# Mutating an antibody Fv against a Bacillota AAA family ATPase

Target, an AAA family ATPase from Bacillota: MGSLRFTQENQNILFIGTSGVGKTHLATAIGIEGCKQGISTQFIRCSDLINKLQTARVQGRSEEVLRRYARFQILIIDEIGYLPIESVGAKLFFQLIERRYERKSTIITTNIPLSKWGNTFSDKMLANAILDRLVHHAKVIRITGRSY

Starting Fv, numbered sequentially along each chain: VH: DVQLQESGPSLVKPSQTLSLTCSVTGDSGRIFVLSWIRKFPGNRLEYMGYVASDGNVGYNPSLKSRISITRDTSKNQYYLDLNSVTTEDTATYYCANTFRGYWGQGTLVTVSA VL: DIVLTQSPATLSVTPGNSVSLSCRASQSVLSLLHWYQQKSHESPRLLIKYARSLESGIPSRFRGRGRGTRFRLSINSVETEDFGMYFCQQLLSNSATFGGGTKLEIK

A model of the two together, with the target as the first chain:
Amino acid sequence: MGSLRFTQENQNILFIGTSGVGKTHLATAIGIEGCKQGISTQFIRCSDLINKLQTARVQGRSEEVLRRYARFQILIIDEIGYLPIESVGAKLFFQLIERRYERKSTIITTNIPLSKWGNTFSDKMLANAILDRLVHHAKVIRITGRSY
Amino acid sequence: DVQLQESGPSLVKPSQTLSLTCSVTGDSGRIFVLSWIRKFPGNRLEYMGYVASDGNVGYNPSLKSRISITRDTSKNQYYLDLNSVTTEDTATYYCANTFRGYWGQGTLVTVSA
Amino acid sequence: DIVLTQSPATLSVTPGNSVSLSCRASQSVLSLLHWYQQKSHESPRLLIKYARSLESGIPSRFRGRGRGTRFRLSINSVETEDFGMYFCQQLLSNSATFGGGTKLEIK
Repeated sequence: MGSLRFTQENQNILFIGTSGVGKTHLATAIGIEGCKQGISTQFIRCSDLINKLQTARVQGRSEEVLRRYARFQILIIDEIGYLPIESVGAKLFFQLIERRYERKSTIITTNIPLSKWGNTFSDKMLANAILDRLVHHAKVIRITGRSY
Repeated sequence: DVQLQESGPSLVKPSQTLSLTCSVTGDSGRIFVLSWIRKFPGNRLEYMGYVASDGNVGYNPSLKSRISITRDTSKNQYYLDLNSVTTEDTATYYCANTFRGYWGQGTLVTVSA
Repeated sequence: DIVLTQSPATLSVTPGNSVSLSCRASQSVLSLLHWYQQKSHESPRLLIKYARSLESGIPSRFRGRGRGTRFRLSINSVETEDFGMYFCQQLLSNSATFGGGTKLEIK
């Protein structure tokens, strides 16, 4: 993790644990190390990303915004599953994940265990496709402990 | 390493329920979604539906009133029930994970009196 | 629901030549489209997933292209083992529709 070797093979990282156990802090620490090494890195909350993609769609700029977020070598998407992502947002999110698949590294934080991934999206077929694209080349890290 | 195997009757009478089992061996952790697909005479494929590891199901709308897909996680088995069959339900039935490319061998079910 | 139209219905080719198979969706399926090969008496074999990703173990002579409503499967230098049926499938909706298939046969 501190060596950022996962970026050399375009691997993803999924931090899974209950709210408040330090998932965001660990993901942010990786982002800071990426910046120190000159690796293009972006942190964004999942809800903000979805809102940005939906706004771009309404404005006819989806392709521009998708390309922008697809280019970061490390993209950190924080708090997937806080609220279920509706169908339009899920389609946009899938398109982003598909563009990054095997080309860039994506870091996800979530309180939703993989066994309940269907709860992250209202569209279950897209949820399945998104998970498939995310975890095929991923390190899944479960974080346990007390909430702070 | 993952193997899928369909089992069940090869002959079912009209109006009965067609019941099939899919047994999964070799990797209980890799199947997020288990689907049922059938191939009719004439090489037409129809997706029937799925059950996900979290228990959620999704059915083809054309079958929704007649189909039930369930699972038993302790046995790593998946089940298809299709009610009120007719001769038009004669097909080869597959269980599959279409996201990972795992398919069973298929089982031919004939519906006739 | 979403209809997938494959063309041509039958494609005759001499081994060594290249071919391209078409799949058109009645509405956008994004890139949620898989390609399968099915030979007589065998189960479908996944070739391409998500429109363009070559499945592990599939020869590099297979290539998928497309997004939205128009998709193509190309086979460079067709080999005798490539003859059979080819299907596309959309995975956007619960109907997860298959196309009607293209038969690839020896000329």

All structures and binding changes here are computed predictions, not laboratory measurements.

## Variant 1

Light-chain Ser31 grazes target Phe94 and Glu98, and light-chain Asn94 grazes Met125. What does Ser31Thr + Asn94Asp do to the starting design?

Prediction: Affinity is predicted to rise, and this variant becomes the parent. Thr31 changes little, but Asp94 hydrogen-bonds to the Met125 backbone, the likelier source of the gain.

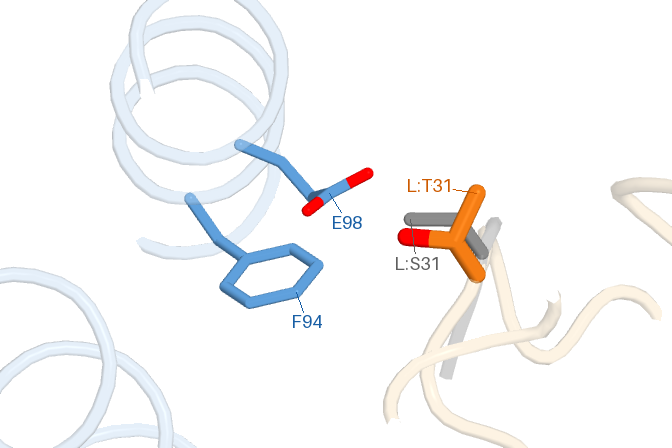
Light-chain Ser31Thr by target Phe94 and Glu98, with the old side chain gray, the new orange and the target blue. Only one of the repeated predictions is pictured each time, with dashes for its possible hydrogen bonds; the text counts only contacts that most of the models share.

## Variant 2

Heavy-chain Phe99 packs against target Met125, Asn128, Ala129 and Asp132; light-chain Ser93 skims Met125. How does Phe99Asn + Ser93Thr fare?

Prediction: It ranks far worse, with no reliable pose. Small, polar asparagine probably cannot replace the ring's packing.

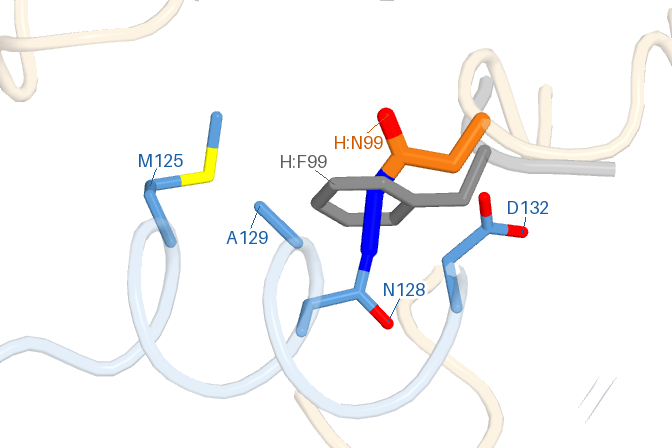
Heavy-chain Phe99Asn with target Met125, Asn128, Ala129 and Asp132.

## Variant 3

Heavy-chain Ile31 has no stable contact, while light-chain Ser53 hydrogen-bonds to target Arg133. What follows from Ile31Leu + Ser53Glu?

Prediction: The ranking holds about level, and the parent stays. Glu53 forms a salt bridge with Arg133, perhaps offset by nearby target Glu102 and the loss of light-chain Lys49's bridge to Asp132.

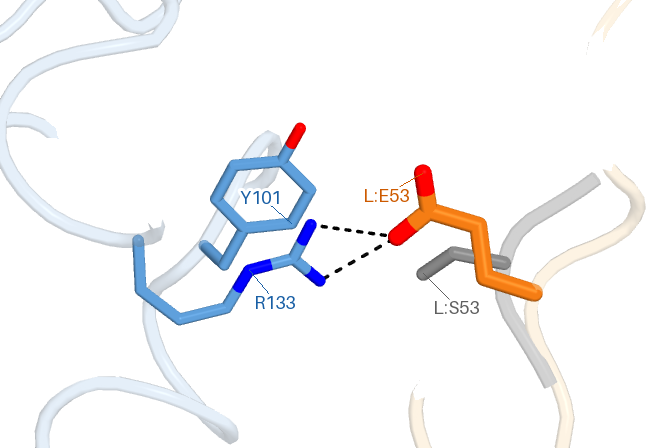
Light-chain Ser53Glu with target Tyr101 and Arg133.

## Variant 4

Heavy-chain Val33 rests on target Asn128; light-chain Lys49 pairs with Asp132, near Arg133. What about Val33Thr + Lys49Arg?

Prediction: The modelled interface deteriorates sharply. Arg49 keeps the salt bridge, but Thr33 hardly reaches Asn128, and light-chain Tyr50 loses target Phe94. Added polarity at 33 or bulk at 49 may disturb packing.

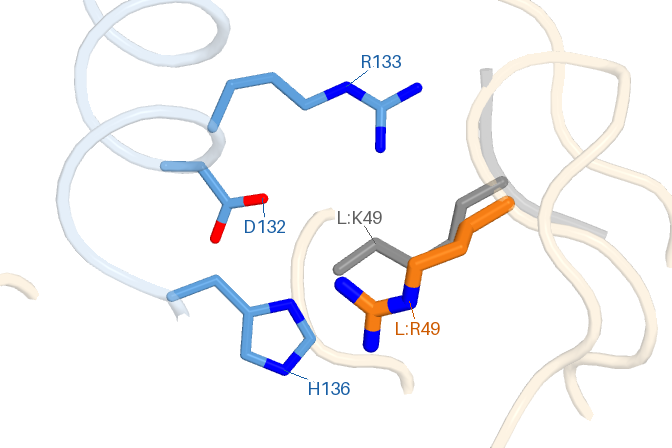
Light-chain Lys49Arg with target Asp132, Arg133 and His136.

## Variant 5

Heavy-chain Val33 meets target Asn128 and Tyr50 brushes Lys124; light-chain Ser53 bonds to Arg133 and Ser93 brushes Met125. How does heavy-chain Val33Leu + Tyr50His with light-chain Ser53Pro + Ser93Gly rank?

Prediction: Far worse, without a trustworthy pose. Proline removes a hydrogen-bonding hydroxyl and may distort CDR-L2, but any of the mutations could be responsible.

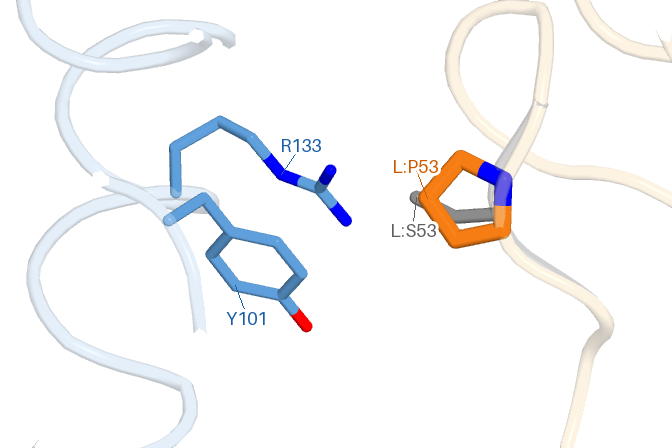
Light-chain Ser53Pro, laid onto the parent's pose, with target Tyr101 and Arg133.

## Variant 6

Heavy-chain Ser53 hydrogen-bonds to the target's Ser115 backbone, and light-chain Leu92 lies against Lys91. What does Ser53His + Leu92Phe do?

Prediction: Predicted affinity is much lower. His53 bonds to the Leu114 backbone and Phe92 retains Lys91, but the pose shifts, possibly to fit the larger rings. Light-chain Lys49 and Tyr50 lose their bonds to target Asp132.

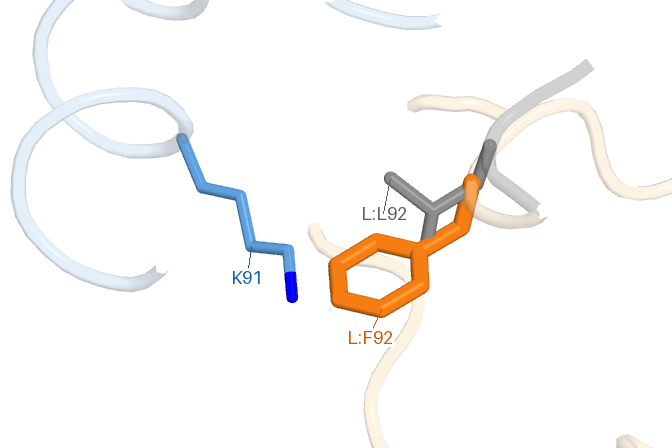
Light-chain Leu92Phe with target Lys91.

## Variant 7

Heavy-chain Ser53 bonds to the target's Ser115 backbone, and heavy-chain Phe99 covers Met125, Asn128, Ala129 and Asp132. How does Ser53Asn + Phe99His compare?

Prediction: It ranks worse. Asn53 loses the backbone bond, while His99 hydrogen-bonds to and packs against Asn128 alone. A polar ring seems a poor substitute on this partly hydrophobic patch.

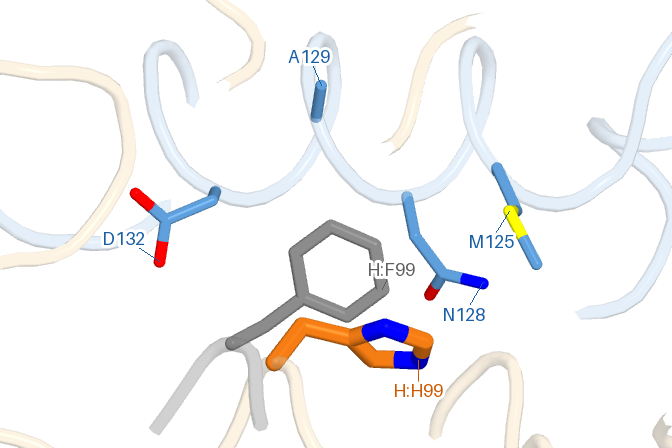
Heavy-chain Phe99His with target Met125, Asn128, Ala129 and Asp132.

## Variant 8

Heavy-chain Arg30 has no lasting contact; light-chain Ser53 bonds to target Arg133. What comes of Arg30Tyr + Ser53Glu?

Prediction: The modelled interface improves, giving a new parent. Tyr30 packs against target Leu114 and Val140, and Glu53 pairs with Arg133 and leans on Tyr101. Since variant 3 carried Glu53 without gain, the new hydrophobic contact probably matters more.

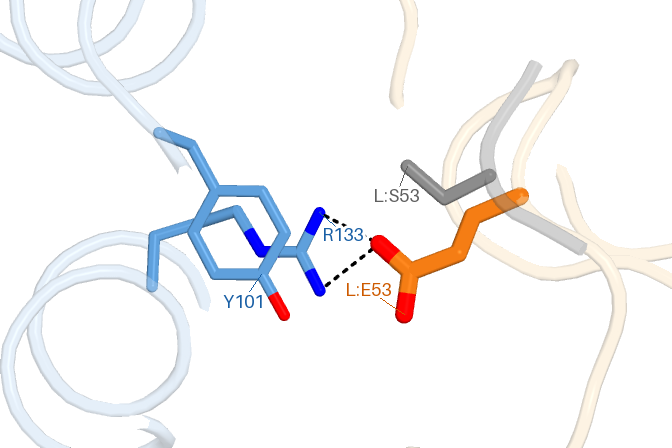
Light-chain Ser53Glu with target Tyr101 and Arg133.

## Variant 9

Heavy-chain Asp54 skirts the target's Ser115 region, Asn56 meets Lys124, and Phe99 covers Met125, Asn128 and Ala129. Light-chain Leu91 grazes Met125 and Leu126. What does Asp54Ser + Asn56Gly + Phe99Leu + Leu91Val do?

Prediction: Predicted affinity is lower. In a shifted pose, Ser54 bonds to the Ser115 backbone and Val91 packs against Met125, but Gly56 leaves Lys124 and Leu99 moves to Asp132. Heavy-chain Arg100 loses its Asp132 salt bridge. These losses seem to outweigh the gains.

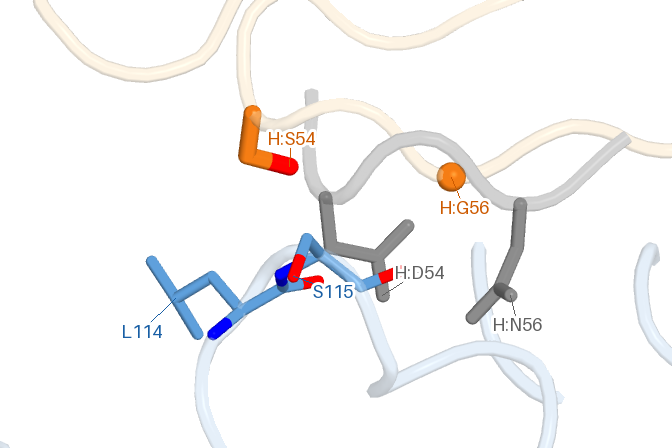
Heavy-chain Asp54Ser + Asn56Gly with target Leu114 and Ser115, the parent laid onto the new pose.

## Variant 10

Heavy-chain Phe99 sits on target Met125, Asn128 and Ala129, and light-chain Leu92 on Lys91 and Leu126. How does Phe99Asn + Leu92Val fare?

Prediction: It ranks far worse and yields no dependable pose. The shared mutation with variant 2 points to Phe99Asn, though it is never tested alone.

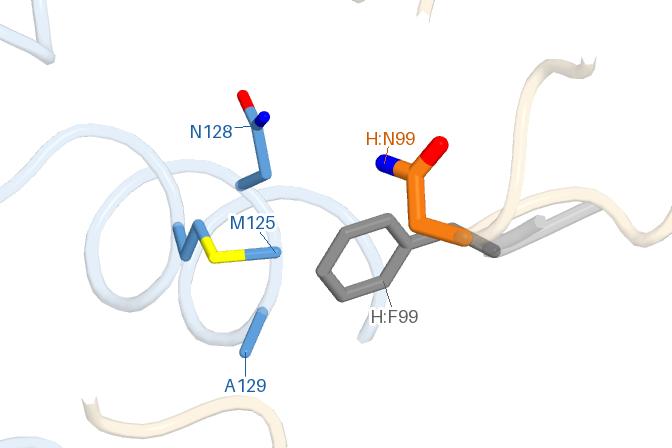
Heavy-chain Phe99Asn with target Met125, Asn128 and Ala129.

## Variant 11

Heavy-chain Tyr50 packs against target Lys124 and Met125. Light-chain Leu32 meets Phe94, Glu53 pairs with Arg133, and Ala96 grazes Met125. What follows from heavy-chain Tyr50Thr with light-chain Leu32Gln + Glu53Lys + Ala96Ile?

Prediction: The modelled interface deteriorates greatly, leaving the pose uncertain. Lost hydrophobic packing and a positive charge facing Arg133 are both plausible causes.

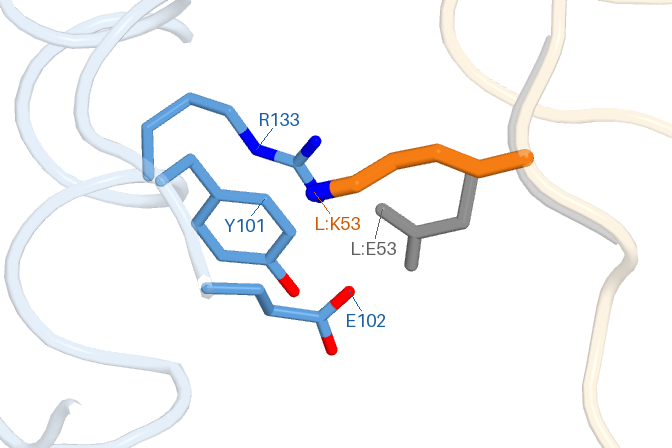
Light-chain Glu53Lys, laid onto the parent's pose, with target Tyr101, Glu102 and Arg133.

## Variant 12

Heavy-chain Phe32 contacts target Asn128, and heavy-chain Asn56 contacts Lys124. What about Phe32Trp + Asn56Asp?

Prediction: Predicted affinity falls steeply. Asp56 gains a salt bridge to Lys124, but Trp32 finds no stable contact, the pose moves, and light-chain Asp94 loses its Met125 bond. Tryptophan may be too bulky here.

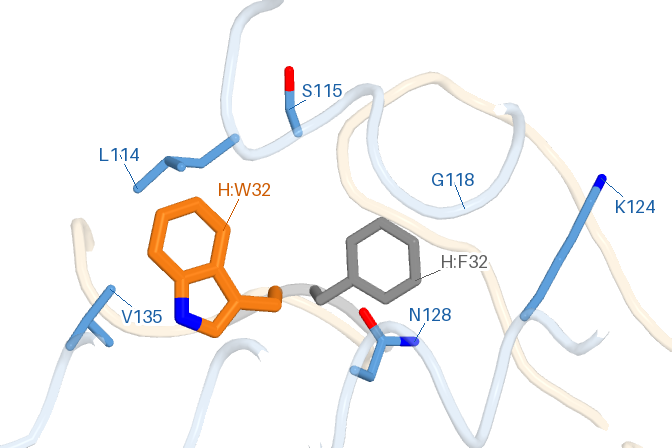
Heavy-chain Phe32Trp with target Leu114, Ser115, Gly118, Lys124, Asn128 and Val135.

## Variant 13

Light-chain Tyr50 packs against target Phe94 and Arg133 and hydrogen-bonds to Asp132; light-chain Glu53 meets Tyr101 and pairs with Arg133. How does Tyr50Met + Glu53Tyr rank?

Prediction: Far worse, with no credible pose. Methionine lacks both ring and hydroxyl, and Tyr53 cannot form a salt bridge, so the hold around Asp132 and Arg133 probably weakens.

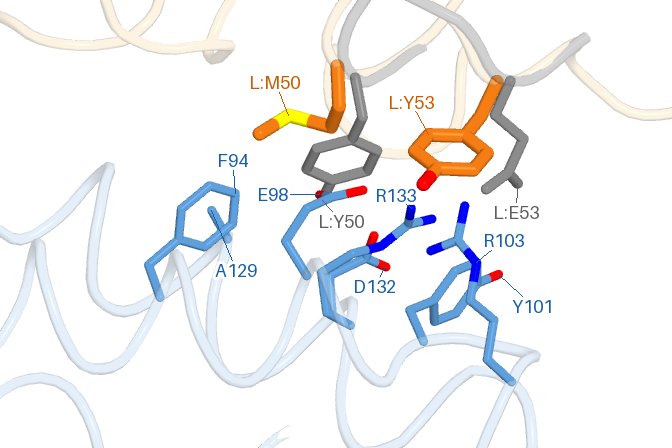
Light-chain Tyr50Met + Glu53Tyr, laid onto the parent's pose, with target residues including Phe94, Tyr101, Asp132 and Arg133.

## Variant 14

Heavy-chain Tyr30 lies on target Leu114 and Val140, while heavy-chain Asp54 skirts the Ser115 region. What does Tyr30Ile + Asp54Trp do?

Prediction: Predicted affinity is about unchanged, so the parent stays. Ile30 keeps Val140, and Trp54 packs against Leu114, Asn128 and Leu131. Losses elsewhere, including heavy-chain Asn56's contact with Lys124, may cancel the gain.

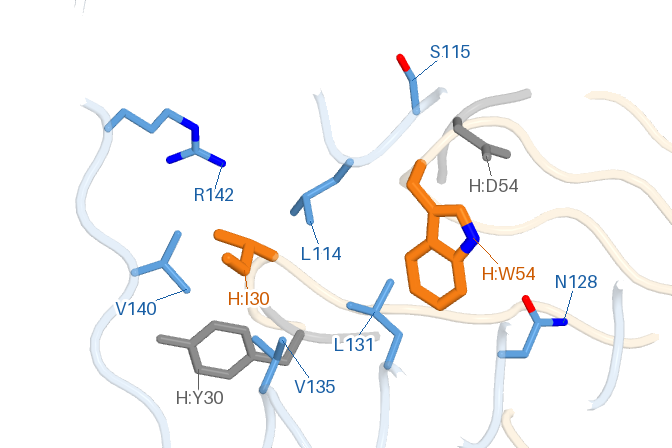
Heavy-chain Tyr30Ile + Asp54Trp with target Leu114, Asn128, Leu131 and Val140, the parent laid onto the new pose.

## Variant 15

Light-chain Leu30 packs against target Lys91 and Gln95; light-chain Asp94 bonds to the Lys124 and Met125 backbone. How does Leu30Asn + Asp94Asn compare?

Prediction: The modelled interface deteriorates markedly. Asn30 keeps only Gln95, and Asn94 loses the backbone bonds. Together with variant 1, this suggests that a carboxylate suits position 94, though losing Leu30 may also count.

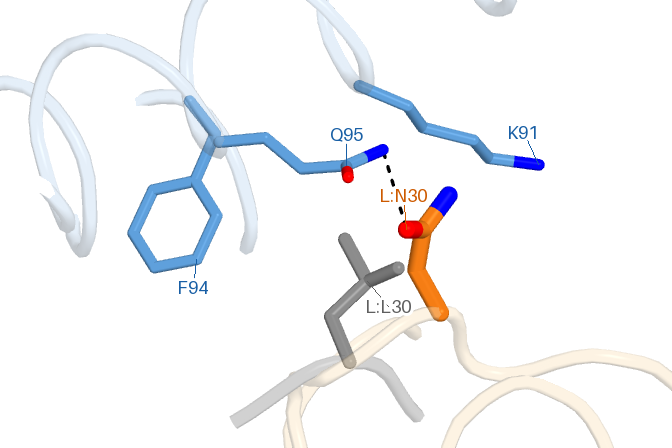
Light-chain Leu30Asn with target Lys91, Phe94 and Gln95.

## Variant 16

Heavy-chain Val33 meets target Asn128, Ala52 has no stable contact, and Arg100 pairs with Asp132. Light-chain Leu32 meets Phe94. What comes of Val33Ile + Ala52Thr + Arg100Lys + Leu32Ile?

Prediction: Predicted affinity is higher, and these mutations are kept. Ile33 adds target Met125, Thr52 reaches Lys124, Ile32 adds Ala129, and Lys100 preserves the salt bridge. Snugger packing probably helps, though no single mutation can be credited.

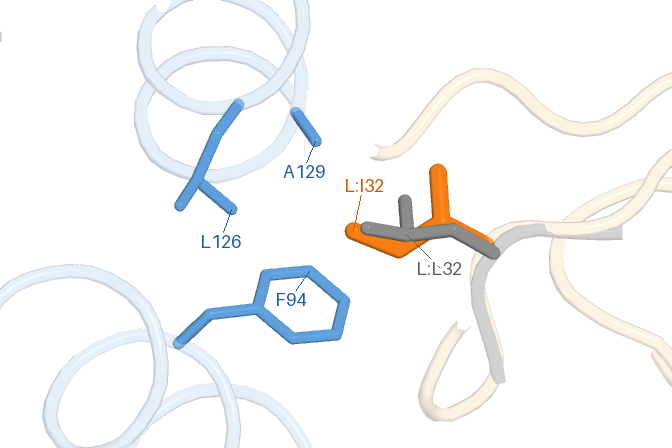
Light-chain Leu32Ile with target Phe94, Leu126 and Ala129.

## The best design

Variant 16 is the best overall, ranking far better than the start with a confidently predicted interface. It carries heavy-chain Arg30Tyr + Val33Ile + Ala52Thr + Arg100Lys and light-chain Ser31Thr + Leu32Ile + Ser53Glu + Asn94Asp.

Final sequence: VH: DVQLQESGPSLVKPSQTLSLTCSVTGDSGYIFILSWIRKFPGNRLEYMGYVTSDGNVGYNPSLKSRISITRDTSKNQYYLDLNSVTTEDTATYYCANTFKGYWGQGTLVTVSA VL: DIVLTQSPATLSVTPGNSVSLSCRASQSVLTILHWYQQKSHESPRLLIKYARELESGIPSRFRGRGRGTRFRLSINSVETEDFGMYFCQQLLSDSATFGGGTKLEIK

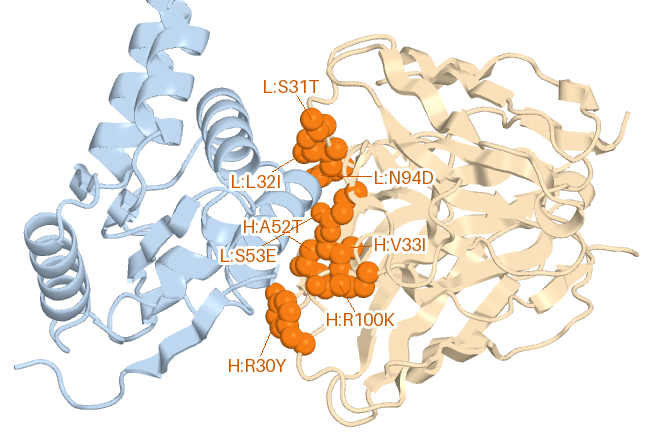
The final complex, target pale blue and binder pale orange, with side chains that differ from the start as orange spheres.

## What the predictions favor

Every variant combines mutations, so preferences at single positions are inferences. The predictions favor nonpolar cover for target Met125, Asn128 and Ala129, supplied by phenylalanine at heavy-chain 99 and a beta-branched hydrophobic residue at heavy-chain 33. Heavy-chain Phe32 and Tyr50 flank this patch, and a hydrophobic residue at heavy-chain 30 reaches toward target Leu114 or Val140. Aliphatic residues at light-chain 30, 32 and 92 suit the surface around target Lys91 and Phe94.

The favored polar contacts are a positive charge at heavy-chain 100 and the light-chain Tyr50 hydroxyl for target Asp132, serine or glutamate at light-chain 53 for Arg133, and light-chain Asp94 for the Lys124 and Met125 backbone.

The predictions argue against replacing heavy-chain Phe99 or either Tyr50, making hydrophobic contact residues polar, and adding bulk at heavy-chain 32 or 53 or light-chain 92. A new salt bridge or hydrogen bond is not enough when the surrounding packing is lost.